# Engineering a nanobody against a BlaI/MecI/CopY family regulator

The target was a BlaI/MecI/CopY family transcriptional regulator from Caldiarchaeum subterraneum: MTTAKIKINIGNVTVEIEAPVDKIEEAVKNTIAAIRSTEPTAPTQPQTQTRKPITCKKAVEDLLADGWLQTGRTLAEVVSELERRGFLYDTTAVAHVLLDLVREGKLERVGEPRRYIYLAKKTPATQRLEENSTR

The starting binder was a nanobody: EVQLVESGGGLVQPGGSLTLSCAASGSTFDIFGMAWYRQAPGKKRELVAGIVNDLPPNYMDSVKGRFTISRDNAKNSVYLQMNSLRAEDTAVYYCTARRLPPGGGNAEDYWGQGTLVTVSS

Structure prediction before any mutation:
Amino acid sequence: MTTAKIKINIGNVTVEIEAPVDKIEEAVKNTIAAIRSTEPTAPTQPQTQTRKPITCKKAVEDLLADGWLQTGRTLAEVVSELERRGFLYDTTAVAHVLLDLVREGKLERVGEPRRYIYLAKKTPATQRLEENSTR
Amino acid sequence: EVQLVESGGGLVQPGGSLTLSCAASGSTFDIFGMAWYRQAPGKKRELVAGIVNDLPPNYMDSVKGRFTISRDNAKNSVYLQMNSLRAEDTAVYYCTARRLPPGGGNAEDYWGQGTLVTVSS
């Protein structure tokens, strides 16, 4: 069985593929598709909408109610997600709110300074149901 | 980069059991969280169970008491033990990993291809 090797460089990613010669095109296509599915999280364009006059604490509590914090998020991610939803808050204000929610027992904080992860503290089932798509 | 490979899906009768496995490879030292999601036909993808660092696991209510997530750091693997399976557990199950990049900022999300679980008599 004759095989071929192809080396693909995309940004910081290098992939080497070895496949039978008659299947190398399919293997390359599948590899490129897999690489594209891991695209960087940097937004191409922020989703800018009309600003809503809600408090920073309410905005973060909405993220918590949506279940967005169940898998652990950094401060930077919270700020970016709020901005994507059309809310611009000072990073210090967001950090303060996150700490308030930790003190209130609604969030946990783990990790080290500048790399803290915030996540929802064990959430009752009814929280997810209250956010169903009927609204 | 992190690559996730799921296994253990299949067809099982109601009341039966399955163990899903997910092996992570690549840059696994900075993975702080791993989880299982599922998506049934016509429904939104939902978090089934997750582990962040050494905190207690998190479960969705409908699987609590029936499913158990565990992690084997030596094998860079996460498992989902599914007992007392019901028809509503039928879905494609996805393994996920969240990794902190060295410079900080947004965490990176990695997803497996998914493994199908069918619960049918």

The target site comprised a loop (Q70 to T74), the adjoining helix (A76, E77, S80), a strand surface (E108, V110, I117, L119) and nearby loop residues including R114, R115 and K122. Numbering runs sequentially along each chain, without an antibody scheme.

All structures and outcomes were predicted by computation, not measured. Each step altered the template, meaning the best design so far, and substitutions were carried forward only where stated.

1. Together, L55->G, P101->G and P102->R pushed predicted binding downward. In CDR2, L55 had rested against target E108, V110 and L119, while both CDR3 prolines had made backbone hydrogen bonds to target R115. The variant could not be placed reliably, perhaps because it had lost nonpolar surface and loop rigidity.

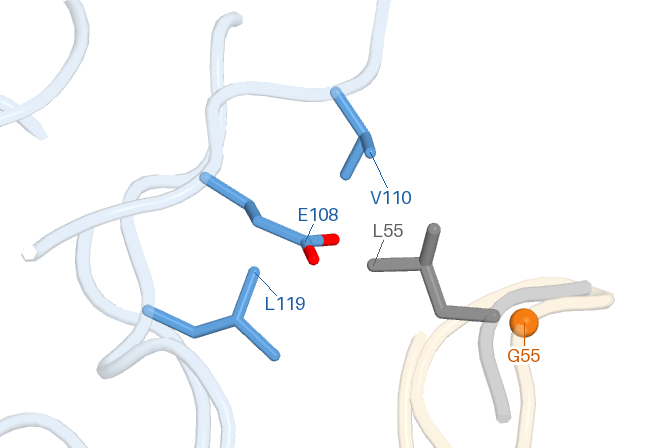
L55->G on the template pose near target E108, V110 and L119, with the old side chain gray, the new orange and target residues blue. The close-ups each come from a single predicted structure, whose polar contacts are dashed; a bond that most other predictions lack is treated as absent in the text.

2. As far as predicted binding went, V52->R, L55->E and N58->G were highly detrimental. V52 and L55 had both covered target L119, and N58 had grazed target Q70. No dependable complex emerged. Two charged side chains probably suited this nonpolar patch poorly, especially with glutamate near target E108.

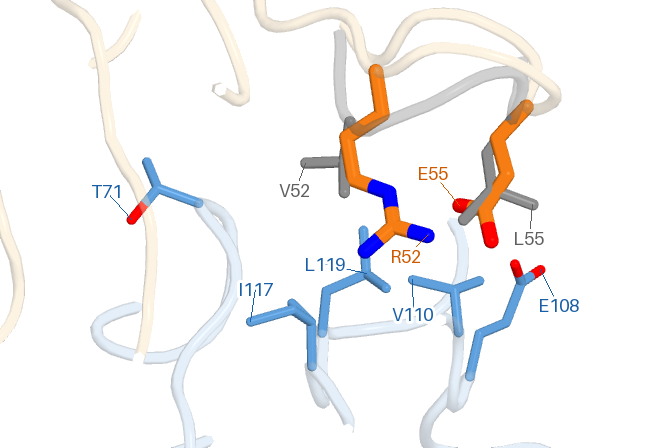
V52->R and L55->E on the template pose, near target E108, V110, I117 and L119.

3. Against the template, L55->P, L100->I and G105->Q were predicted to be far worse. L55 had covered the target strands, L100 had lain against target R115 and I117, and the G105 backbone had bonded to target T74. Without a trustworthy model of the variant, no single substitution could be blamed.

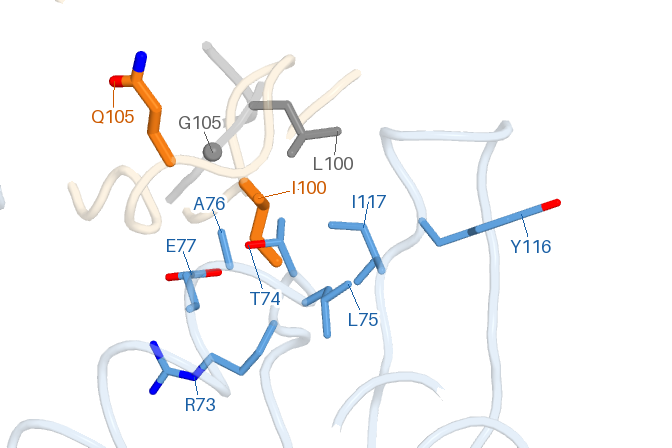
L100->I and G105->Q on the template pose, near target T74, A76, E77 and I117.

4. L55->F left predicted binding essentially unmoved. Phenylalanine met target E108, V110 and L119 just as leucine had, suggesting that a larger hydrophobic group fitted but added little. The template kept leucine.

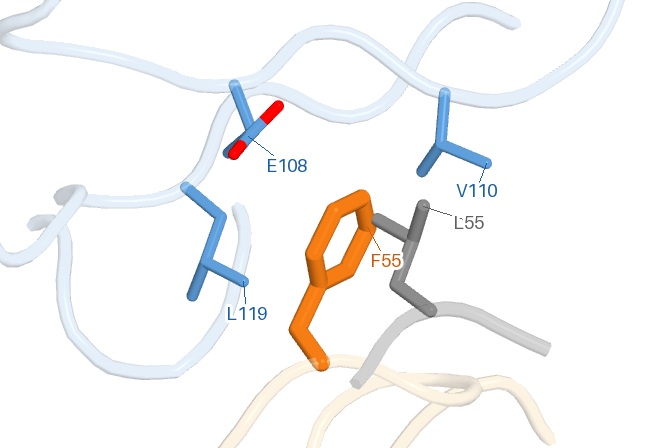
L55->F beside target E108, V110 and L119.

5. For modelled binding, F32->I was detrimental. This CDR1 ring had leaned on target I117, and with isoleucine the binder's placement became uncertain. Both residues are hydrophobic, so the ring's reach or flat shape probably mattered.

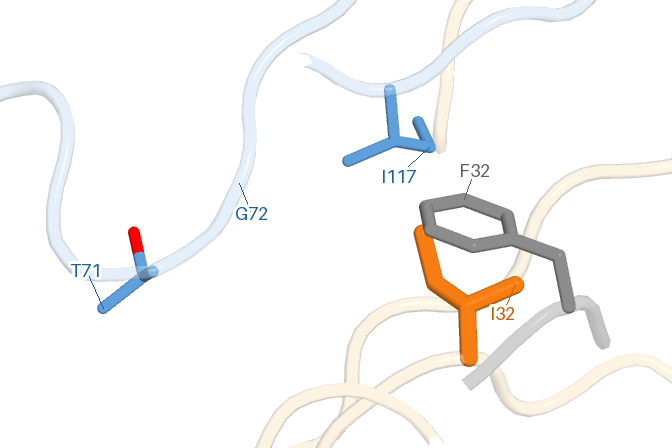
F32->I beside target T71, G72 and I117.

6. Compared with the template, G33->L, G105->A and A107->S gave better predicted binding. L33 reached target T71, where glycine had made no lasting contact. A105 preserved the backbone bond to target T74, and S107 turned a glancing contact into backbone and side-chain hydrogen bonds with target E77. Binder R98 gained bonds to target T71 but lost its salt bridge to E77, while binder L100 traded target I117 for T74. Added packing and hydrogen bonding may both have helped, and all three substitutions entered the template.

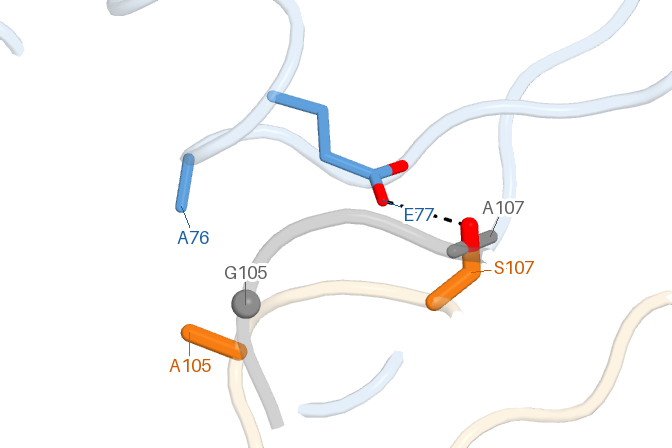
G105->A and A107->S beside target A76 and E77.

7. L33->G, N58->S and N106->V drove expected binding down. Glycine gave up the packing on target T71, serine lost a faint contact with target Q70, and valine still lay against target E77. Removing the leucine was a plausible cause, although it was not tested alone.

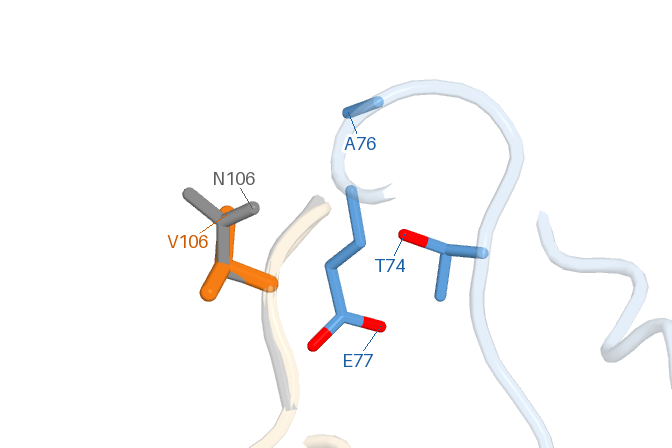
N106->V beside target T74, A76 and E77.

8. In terms of computed binding, L33->F, R98->N and G103->S were very harmful. L33 had touched target T71, R98 had hydrogen-bonded to target T71 and G72, and G103 had brushed target R115. The variant found no convincing position, possibly because asparagine was too short to replace the arginine.

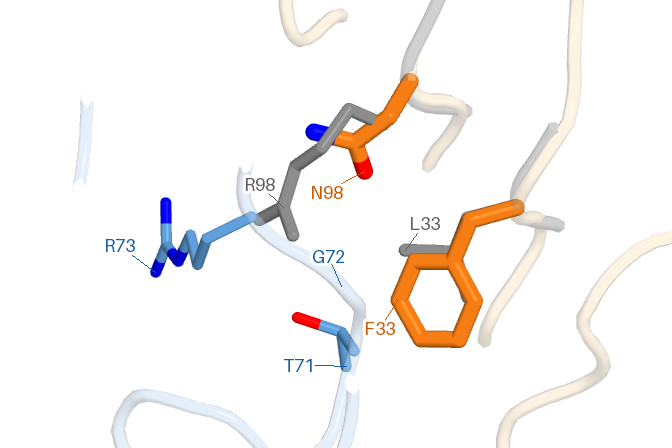
R98->N and L33->F on the template pose, near target T71, G72 and R73.

9. Relative to the template, R98->Q alone was predicted to be far worse. Despite the like charge of nearby target R73, arginine had bonded to the target's T71 side chain and T71 and G72 backbone. Glutamine yielded no reliable complex, suggesting that this loop needed arginine's length and multiple hydrogen-bond donors.

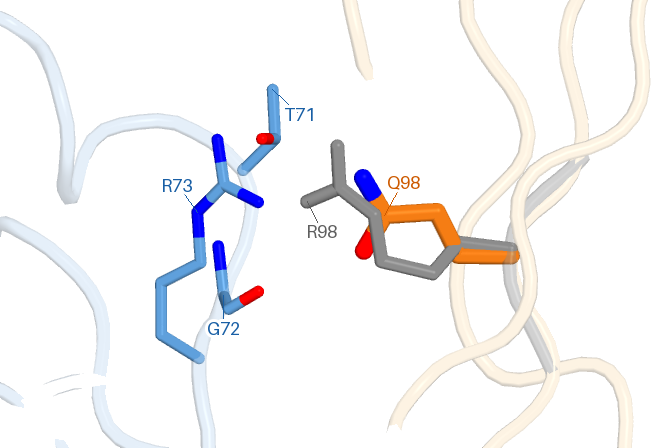
R98->Q on the template pose, near target T71, G72 and R73.

10. V52->I, L55->E and L100->F sent predicted binding sharply downward. V52 and L55 had shared target L119, while L100 had packed against target T74 and R115 and bonded to the latter through its backbone. The new arrangement was unresolved. Either the acid near target E108 or the extra bulk could have been responsible.

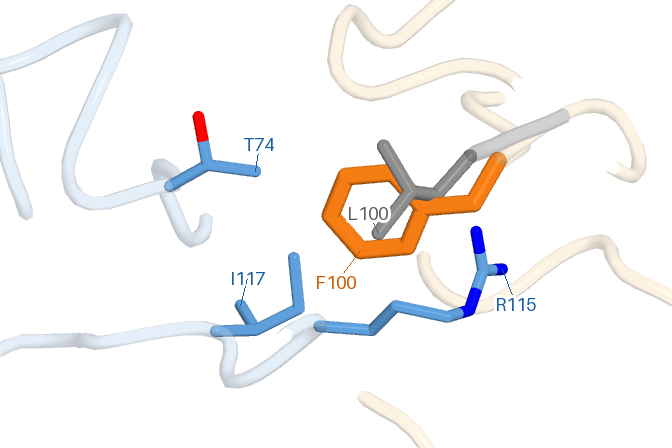
L100->F on the template pose, near target T74, R115 and I117.

11. Where modelled binding was concerned, R98->W, L100->E and A105->I were severely detrimental. The replaced CDR3 residues had held target T71, G72, T74 and R115, and the variant had no credible placement. Given step 9, losing arginine may have been enough.

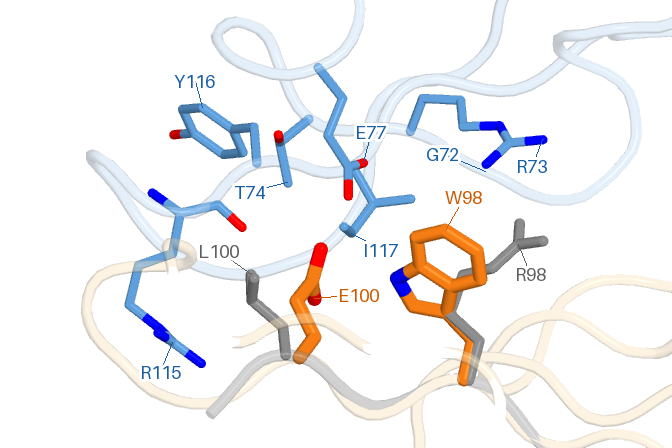
L100->E and R98->W on the template pose, near target G72, R73, T74 and R115.

12. Set against the template, L55->R, P101->G and P102->E gave worse predicted binding. R55 formed a salt bridge with target E108 and still touched V110, but left L119. Binder positions 100 and 101 lost their backbone bonds to target R115, and E102 made no stable contact. Binder D30 gained a salt bridge to target R115, but the new charge pairs apparently did not repay the losses.

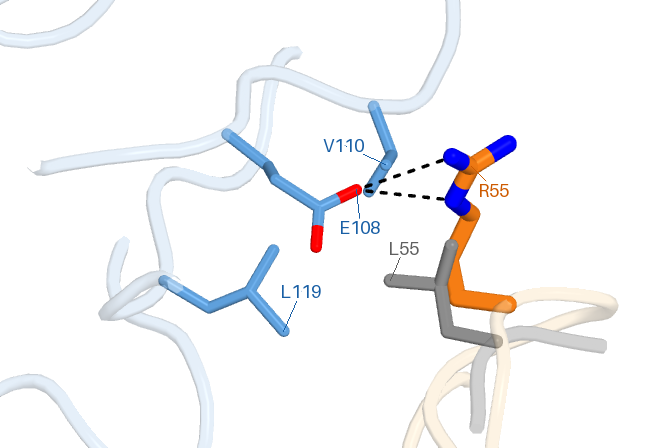
L55->R beside target E108, V110 and L119.

13. L55->E, N58->G and N106->G lowered expected binding steeply. The original residues had met the target at its strands, at Q70 (lightly) and at E77, respectively. As with the other variants carrying E55, no dependable complex resulted, although that substitution was never isolated.

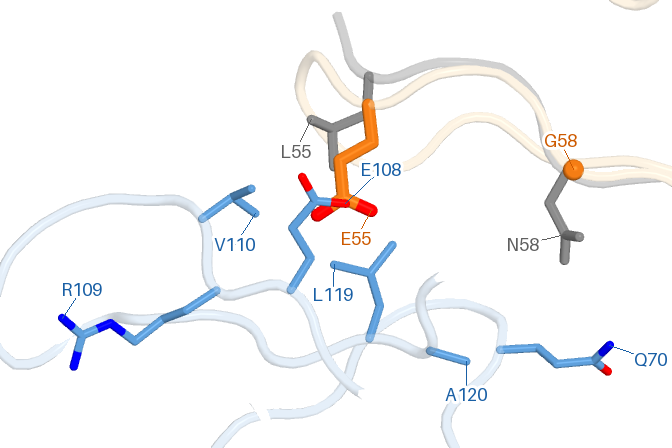
L55->E and N58->G on the template pose, near target Q70, E108, V110 and L119.

14. As for predicted binding, N58->D was beneficial. Asparagine had only skimmed target Q70, whereas aspartate hydrogen-bonded to it and packed against target K122, forming a salt bridge. Binder R98 lost its bond to the target T71 backbone. The two side chains are similar in size, so a negative charge beside the lysine was the likely advantage. D58 joined the template.

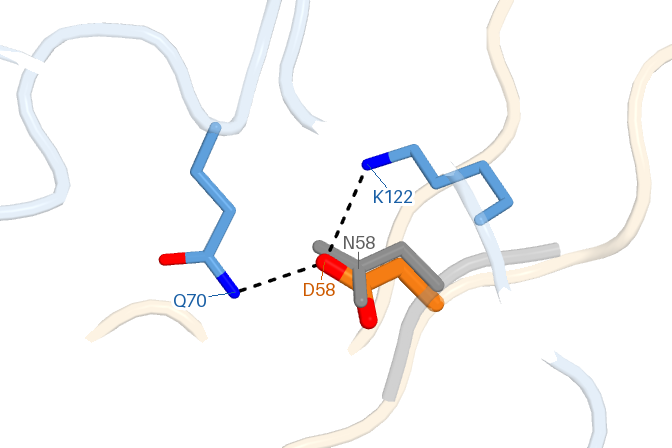
N58->D beside target Q70 and K122.

15. Next to the template, P102->R was computed to be far worse. Proline had scarcely touched target R115, and arginine found no steady partner. However, binder L100 and P101 lost their backbone bonds to target R115, and L100 left target T74, although binder D30 paired with R115. Proline had probably shaped the loop for its neighbors, and a positive charge may also have been unwelcome.

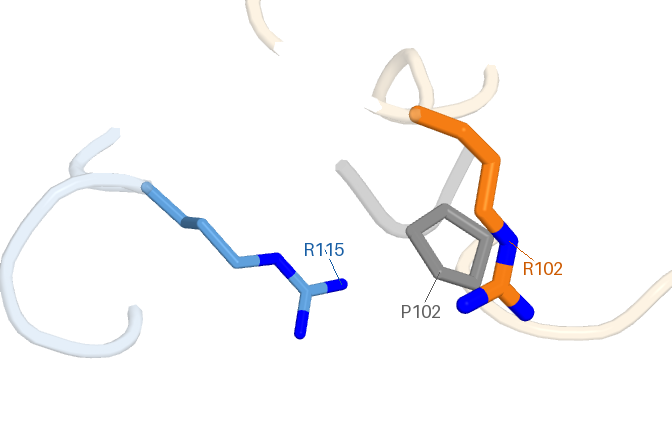
P102->R beside target R115.

16. L55->R, D58->N and S107->P pushed modelled binding far down. They replaced residues that had engaged the target's strands, its Q70 and K122, and its E77, leaving the binder's position in doubt. Asparagine lacks aspartate's charge, and proline lacks both serine's hydroxyl and its backbone NH, so several losses may have combined.

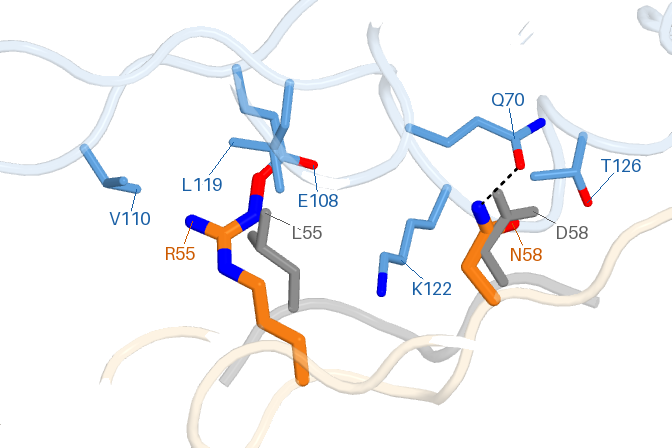
L55->R and D58->N beside target Q70, E108, V110, L119 and K122.

17. For expected binding, P101->T, G103->S and N106->Y were beneficial. Y106 extended the packing on target E77 to A76, plausibly because a ring covers more of the helix. T101 only grazed target R115, and S103 brushed target R114 and R115. Binder positions 100 and 101 again lost their backbone bonds to target R115, and L100 left target T74, but this time P102 supplied a backbone bond to R115 alongside the salt bridge from binder D30. The contributions could not be separated, and all three substitutions were kept.

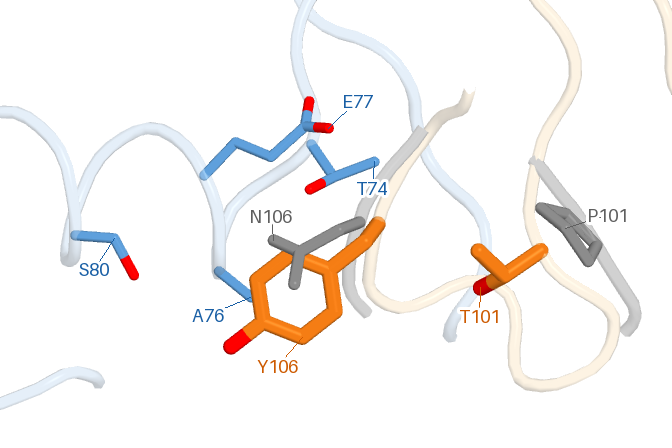
N106->Y and P101->T near target T74, A76, E77 and S80, with the previous binder laid onto the new pose.

Step 17 gave the best design, predicted to bind far better than the starting nanobody: EVQLVESGGGLVQPGGSLTLSCAASGSTFDIFLMAWYRQAPGKKRELVAGIVNDLPPDYMDSVKGRFTISRDNAKNSVYLQMNSLRAEDTAVYYCTARRLTPSGAYSEDYWGQGTLVTVSS

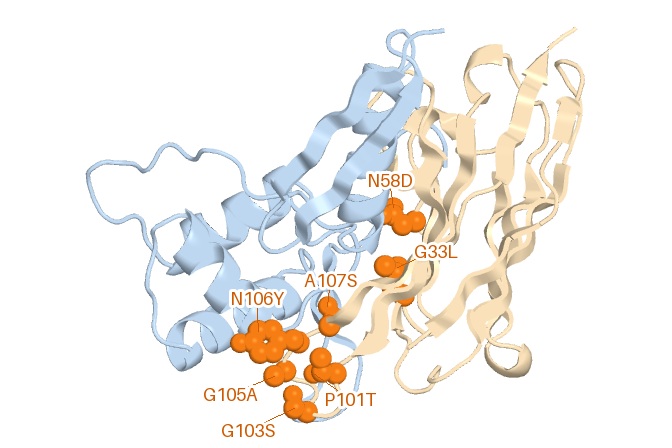
The final complex, with the target pale blue, the binder pale orange and side chains that differ from the start as orange spheres.

The predictions favored hydrophobic cover for the target's strands: binder F32 and L100 on I117, V52 on L119, and leucine or phenylalanine at binder position 55. At the target's Q70 to G72 loop, they favored the hydrogen bonds of binder R98, accompanied by packing from L33 and framework L47, with an acidic D58 between target Q70 and K122. Along the target helix, the best design placed a small A105, an aromatic Y106 and a hydroxyl-bearing S107, each introduced only in combination. Target R115 was held by binder D30 and the CDR3 backbone.

The predictions argued most directly against replacing binder R98 with glutamine, P102 with arginine or F32 with isoleucine. Less directly, they disfavored charge, glycine or proline at binder position 55, and CDR3 changes that left target R115 without a backbone partner.